Interviewer: What surface does this binder cover?

Designer: Two helical stretches and their adjoining loop residues on a HicB family antitoxin, from a type II toxin-antitoxin system of a Caldilineaceae bacterium. All structures here are computed, and outcomes reflect predicted interface scores, not measured affinities.

Interviewer: The target sequence is: MNTQPFIYQIRVQGHFGNTLSEWFAPLRVCNEPTGEAALTGLMRDQAELYGVLLKLYNLNFTLIAVQRVATTDEHN

The starting minibinder, 72 residues long, is: SESLLERLRRAKTAEEILDVFRQIYREVKRELPGASAEMIRRVMRGIGEDFLRKSPSPEGREAFERFMRELQ

Here is the predicted structure of the unmutated complex.
């Protein structure tokens, strides 16, 4: 069980409008030309990650991937 | 320009906050075409609860409760 923070990237099918994107703040939402969206940001623990996933589930977005990313490579 | 969630955080009175919730509702409906009334209500509850967690106030609580009654 991971109890320390990591940066996660969550990919879903579909795009977010401005209001829903802001609701996920401080996660950064990037709507991609492929029709997918990527939500990227720091999760303090697994509970925080599952909270974001529950929000996405309740919006009926199709989850494509959840990936933990190395912080030094993602700071650009 | 200022987003609706930024406007929500700056609003001071229950009437101002309620008006911003109504604006957010219109945008959420537009951003989720085809969503059921229950799904929209669930989204608005989530947004309002997040707002009150981050910026608790009696005015915000009043406005949120009034807004959610409007959706019933």
């Amino acid at each position: 069980m991971n109890t320390q923070p990591f940066i996660y990237q969550i990919r879903v099918q579909g795009h977010f409008g401005n209001t829903l994107s802001e609701w996920f703040a401080p996660l950064r939402v990037c709507n991609e030309p492929t029709g997918e969206a990527a939500l990227t940001g720091l999760m303090r623990d697994q509970a925080e990650l599952y909270g974001v996933l529950l929000k996405l589930y309740n919006l009926n977005f199709t989850l494509i991937a959840v990936q933990r990313v190395a912080t030094t490579d993602e700071h650009n | 320009s200022e987003s609706l969630l930024e406007r929500l955080r700056r609003a001071k009175t229950a009437e101002e906050i309620l008006d911003v919730f109504r604006q957010i509702y219109r945008e959420v409906k537009r951003e989720l075409p085809g969503a059921s009334a229950e799904m929209i209500r669930r989204v608005m509850r989530g947004i309002g609860e997040d707002f009150l967690r981050k910026s608790p106030s009696p005015e915000g609580r009043e406005a949120f409760e009034r807004f959610m009654r409007e959706l019933q």

Each mutant is made from, and compared with, the best design so far, the template. What does D50N do in the binder's third helix?

Designer: It scores far below the template. Binder Asp50 hydrogen-bonds to target Trp23 and forms a salt bridge with target Lys55. Asparagine has a similar shape but no charge, and the mutant cannot be placed reliably on the target.

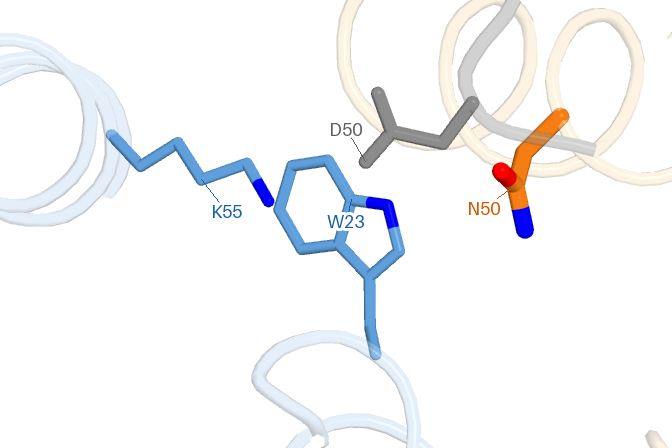
D50N beside target Trp23 and Lys55, with the old side chain gray, the new one orange and target residues blue. In every panel, a dashed line is a polar contact in that particular model; the text goes by what most predictions agree on, which may be fewer bonds.

Interviewer: And D50M?

Designer: Predicted affinity is far lower, with no dependable binding arrangement. Methionine is longer and nonpolar, probably a poor substitute for a carboxylate that serves two polar partners.

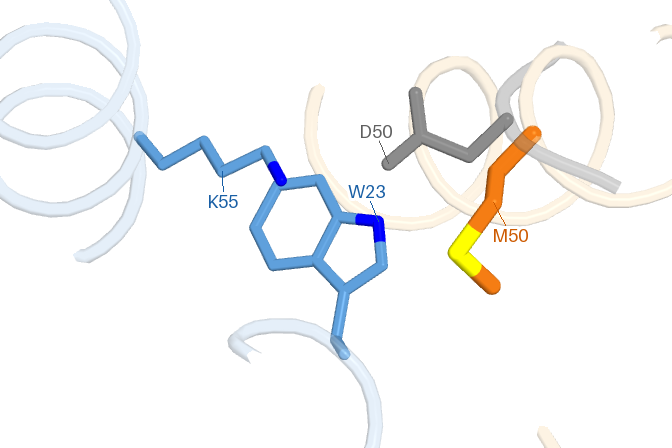
D50M with target Trp23 and Lys55.

Interviewer: What about E31Q, in the second helix?

Designer: That scores far below the template. Binder Glu31 lies against target Gly17 and hydrogen-bonds to the backbone of Asn18, Thr19 and Leu20, plus the Thr19 side chain. A target helix begins there, and exposed backbone NH groups at such sites suit a negative charge. Neutral glutamine presumably caps it less well, and the docking becomes uncertain.

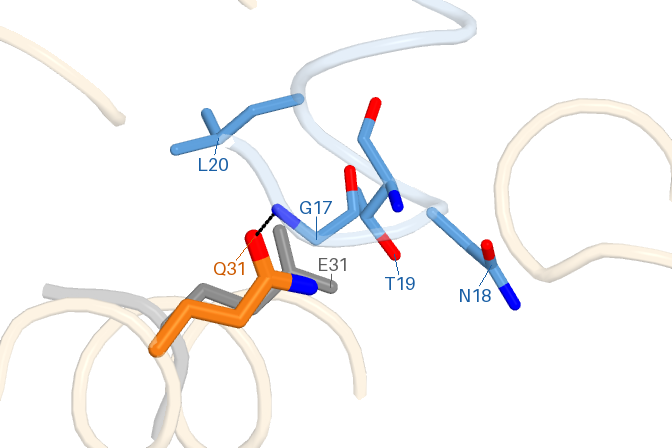
E31Q with target Gly17 through Leu20.

Interviewer: How does I47A fare in the third helix?

Designer: Its predicted affinity is much lower. Binder Ile47 rests against target Trp23. Alanine probably leaves that large ring poorly covered, and no reliable complex emerges.

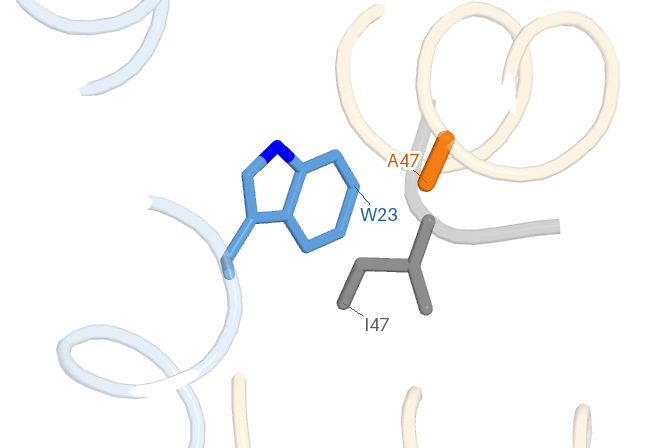
I47A beside target Trp23.

Interviewer: And E27D, in the second helix?

Designer: It scores about level with the template, so Glu27 stays. That glutamate only grazes target Thr19. The shorter aspartate keeps the charge and sits against Thr19 more fully, without evident benefit.

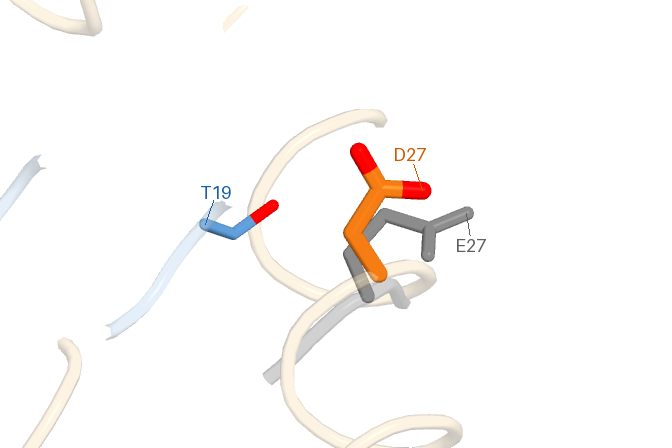
E27D beside target Thr19.

Interviewer: Next door, what does V28A do?

Designer: Predicted affinity is lower. Binder Val28 brushes target Thr19 and Leu20, while alanine makes no consistent contact. Even that light touch may matter, or valine may support the binder's own fold.

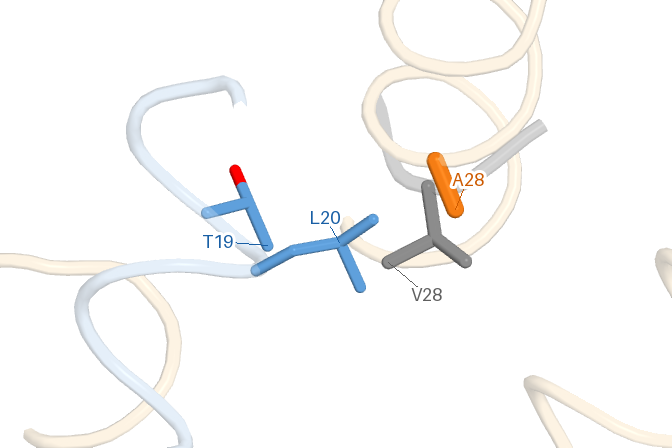
V28A with target Thr19 and Leu20.

Interviewer: What happens with D50S?

Designer: It scores below the template, though less severely than the asparagine and methionine mutants. Serine keeps a hydrogen bond to target Trp23 and nestles against it, but the salt bridge to Lys55 is gone. That suggests the charge contributes beyond the hydrogen bond.

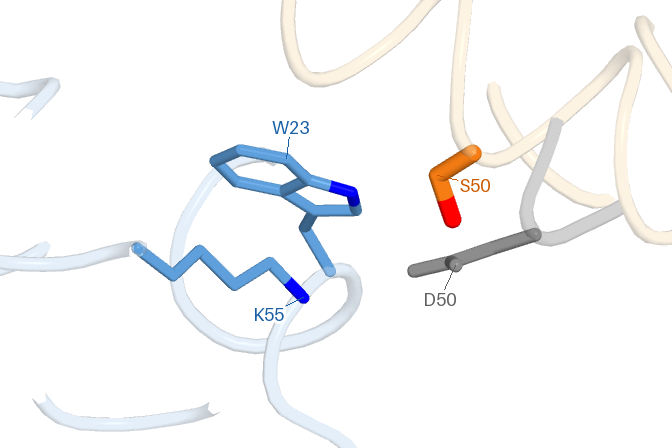
D50S with target Trp23 and Lys55.

Interviewer: And D50L?

Designer: This mutant falls far below the template, and its placement is unreliable. Leucine branches much as aspartate does, but its side chain can make neither polar interaction.

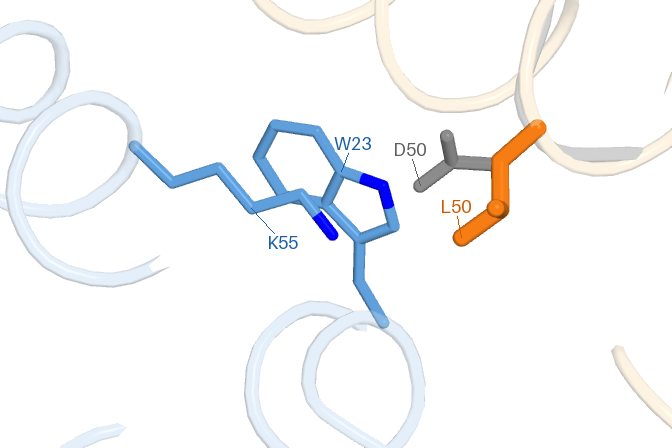
D50L laid onto the template's pose, with target Trp23 and Lys55.

Interviewer: What about E15D in the second helix together with V43A in the third?

Designer: The pair scores above the template, and both are carried forward. Binder position 15 has no lasting target contact either way. Val43 rests against target Leu59, whereas Ala43 only skims Leu59 and Trp23, and binder Val28 now settles against target Leu20. A smaller side chain may let the helices seat better, but neither mutation is tested alone.

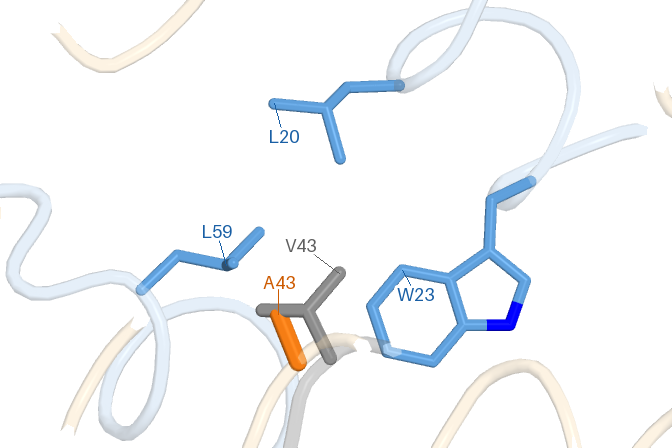
V43A with target Leu20, Trp23 and Leu59.

Interviewer: How does L5Y do in the first helix?

Designer: Predicted affinity is higher, making this the template. Binder Leu5 lies against target Glu22 and Trp23. Tyrosine keeps those contacts, reaches target Thr19 and hydrogen-bonds to its backbone, so a ring with a polar tip seems to suit this spot. Binder Glu27 also comes to rest against Thr19.

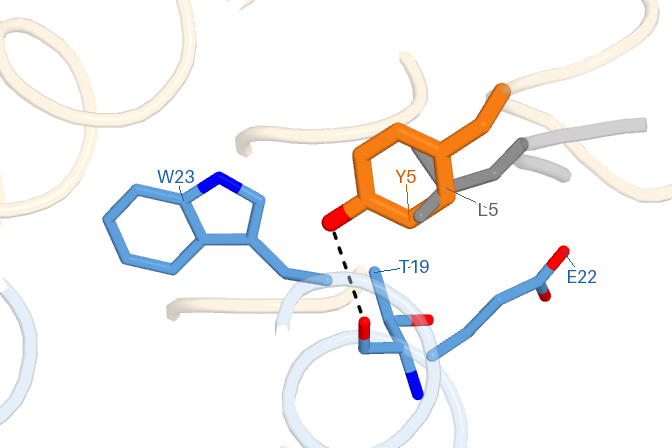
L5Y with target Thr19, Glu22 and Trp23.

Interviewer: And L32F, in a loop, with R42E in the third helix?

Designer: Together they score far below the template, with no trustworthy docking. Binder Leu32 contacts target Leu20 and Phe61, while Arg42 lies along target Tyr57 and hydrogen-bonds to its backbone. Phenylalanine may crowd its site, and glutamate cannot donate arginine's hydrogen bond. Either could be responsible.

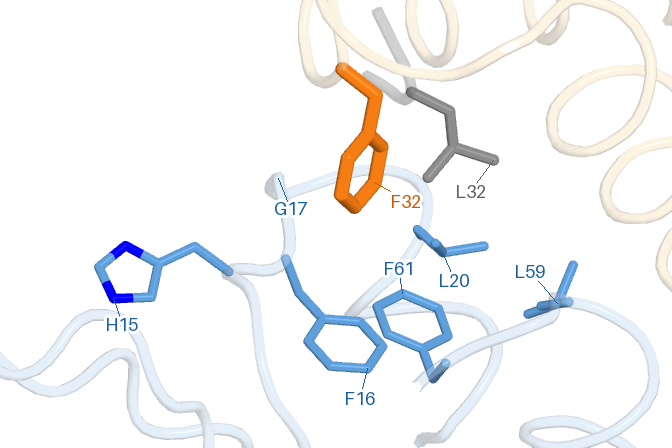
L32F amid target residues including Leu20, Leu59 and Phe61.

Interviewer: What does G46A do in the third helix?

Designer: It scores above the template and is kept. Binder Gly46 hardly reaches target Trp23, but alanine meets both Trp23 and Asn58. Its methyl group probably fills a small gap and may steady the helix. The gain comes despite a lost hydrogen bond between binder Ser3 and target Glu22.

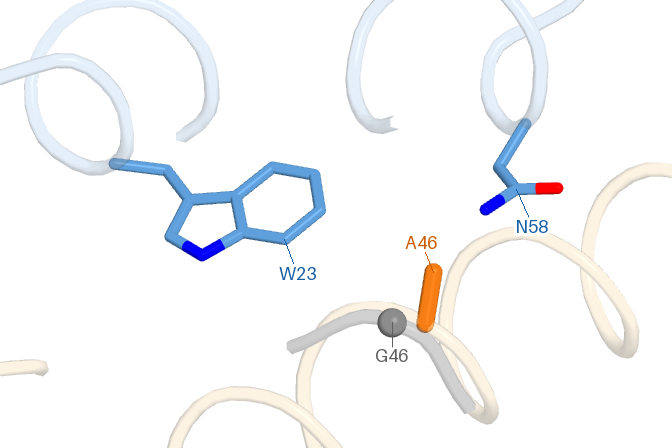
G46A with target Trp23 and Asn58.

Interviewer: How about E31D?

Designer: Predicted affinity is far lower. Aspartate touches target Gly17 and Leu20 but makes none of glutamate's hydrogen bonds. Binder Tyr5 also loses its bond to target Thr19, and Asp50 its salt bridge to target Lys55. Charge is apparently insufficient without glutamate's reach.

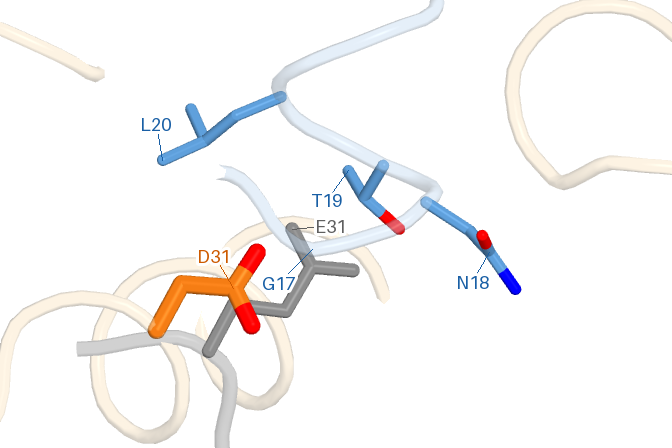
E31D with target Gly17 through Leu20.

Interviewer: And E31K?

Designer: It scores far below the template and cannot be docked with confidence. Lysine brings a positive hydrogen-bond donor to a site where the target backbone appears to need an acceptor.

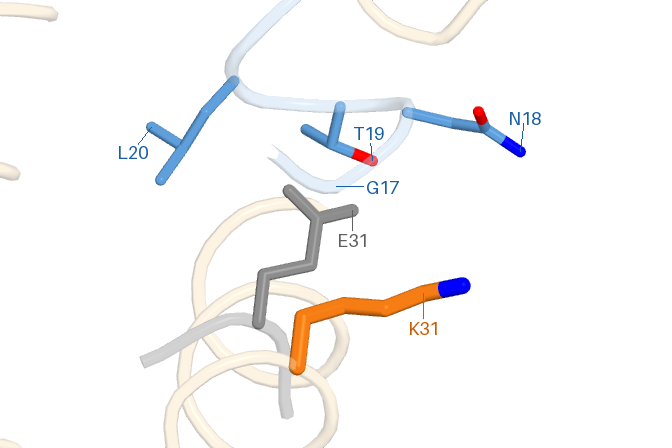
E31K laid onto the template's pose, with target Gly17 through Leu20.

Interviewer: What about I24V in the second helix, paired with R42V?

Designer: The pair has much lower predicted affinity. Binder position 24 grazes target Thr19 either way. Val42 meets target Asn58, but arginine's contacts with Tyr57 vanish, and binder Tyr5 loses its hold on target Thr19 and Glu22. New hydrogen bonds, from the binder's Leu4 backbone to Glu22 and its Glu27 to Thr19, do not compensate. Losing arginine is a plausible cause, though this pair cannot isolate it.

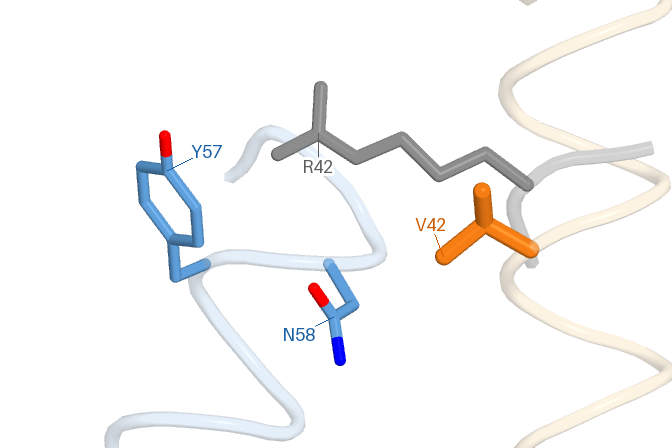
R42V with target Tyr57 and Asn58.

Interviewer: What does I47T give?

Designer: A score far below the template's, with an uncertain binding position. Threonine branches like isoleucine but is smaller and polar. As with alanine, the likely problem is too little hydrophobic surface against target Trp23.

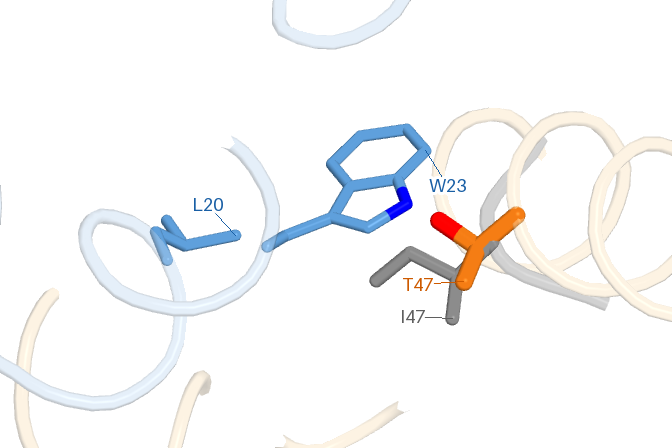
I47T laid onto the template's pose, with target Leu20 and Trp23.

Interviewer: And M39Q with A46G, both in the third helix?

Designer: Predicted affinity is lower. Binder Met39 contacts target Leu59 and Asn60, while glutamine keeps only Asn60. Gly46 gives up target Asn58 and most of the contact with Trp23, although binder Ser3 regains its bond to target Glu22 and Arg42 now meets Asn58. Undoing the helpful G46A probably accounts for some of the drop, leaving glutamine's share unclear.

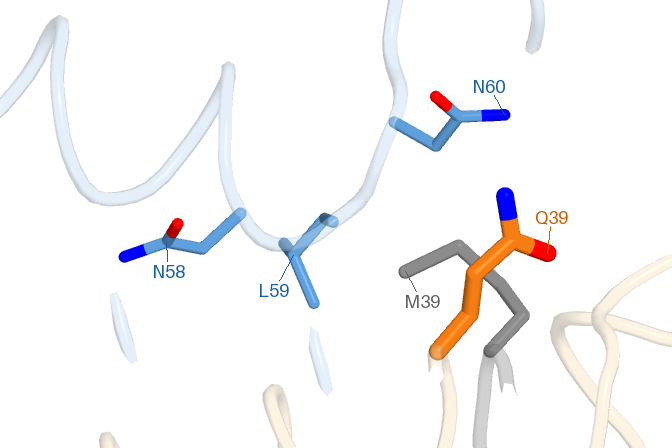
M39Q with target Asn58, Leu59 and Asn60.

Interviewer: How does E31R fare alongside K54Y in the third helix?

Designer: That mutant scores far below the template and yields no dependable complex. Tyrosine removes the positive charge of binder Lys54 near target Lys55, but arginine removes the helix-capping carboxylate. The other Glu31 mutants suggest E31R could explain the fall, and the effect of K54Y alone is unknown.

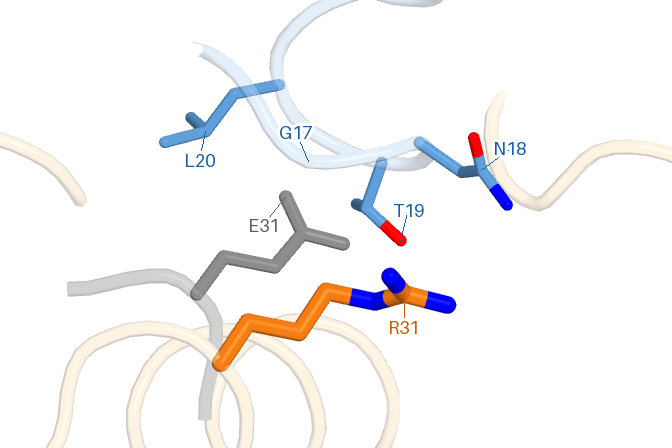
E31R laid onto the template's pose, with target Gly17 through Leu20.

Interviewer: And R42L?

Designer: Predicted affinity is far lower. Leucine only brushes target Asn58, losing both the contact with Tyr57 and the hydrogen bond to its backbone. This single mutation suggests that arginine's length and donor groups matter, consistent with the glutamate and valine mutants.

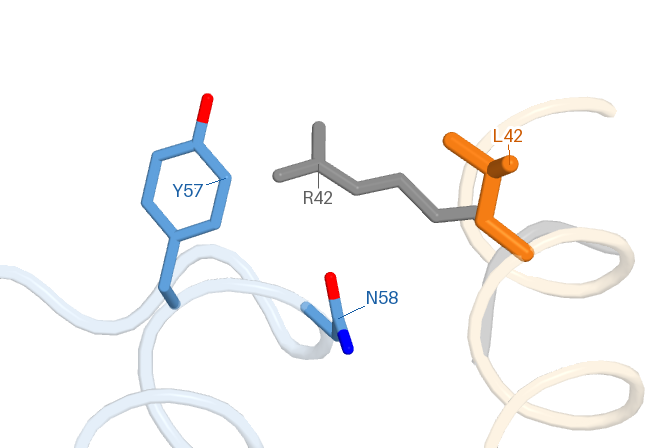
R42L with target Tyr57 and Asn58.

Interviewer: Which design comes out best overall?

Designer: The one carrying L5Y, E15D, V43A and G46A. It scores far above the start, and its interface is confidently predicted. Its sequence is: SESLYERLRRAKTADEILDVFRQIYREVKRELPGASAEMIRRAMRAIGEDFLRKSPSPEGREAFERFMRELQ

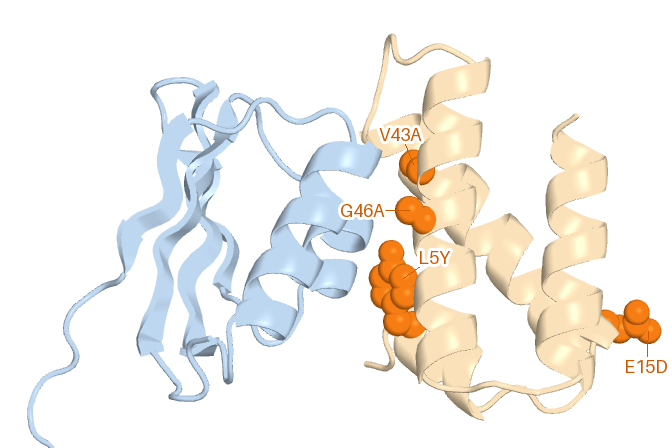
The final complex, with the target pale blue, the binder pale orange and side chains that differ from the start as orange spheres.

Interviewer: So what does this target want from a binder?

Designer: The predictions favor three charged anchors on the binder. Glu31 caps the target helix beginning at Asn18, apparently needing both its charge and its length. Asp50 links target Trp23 and Lys55, and Arg42 reaches the backbone of target Tyr57.

Around target Trp23, they favor hydrophobic Ile47, the methyl group of Ala46, and Tyr5, which also bonds to the target's Thr19 backbone. Binder Val28 and Leu32 cover target Leu20, and Met39 covers target Leu59, though the case for Leu32, Met39 and a small residue at 43 rests on paired mutations.

By these predictions, avoid neutralizing, shortening or reversing Glu31, removing the charge of Asp50, trading Arg42 for a short hydrophobic residue, or shrinking Val28 or Ile47.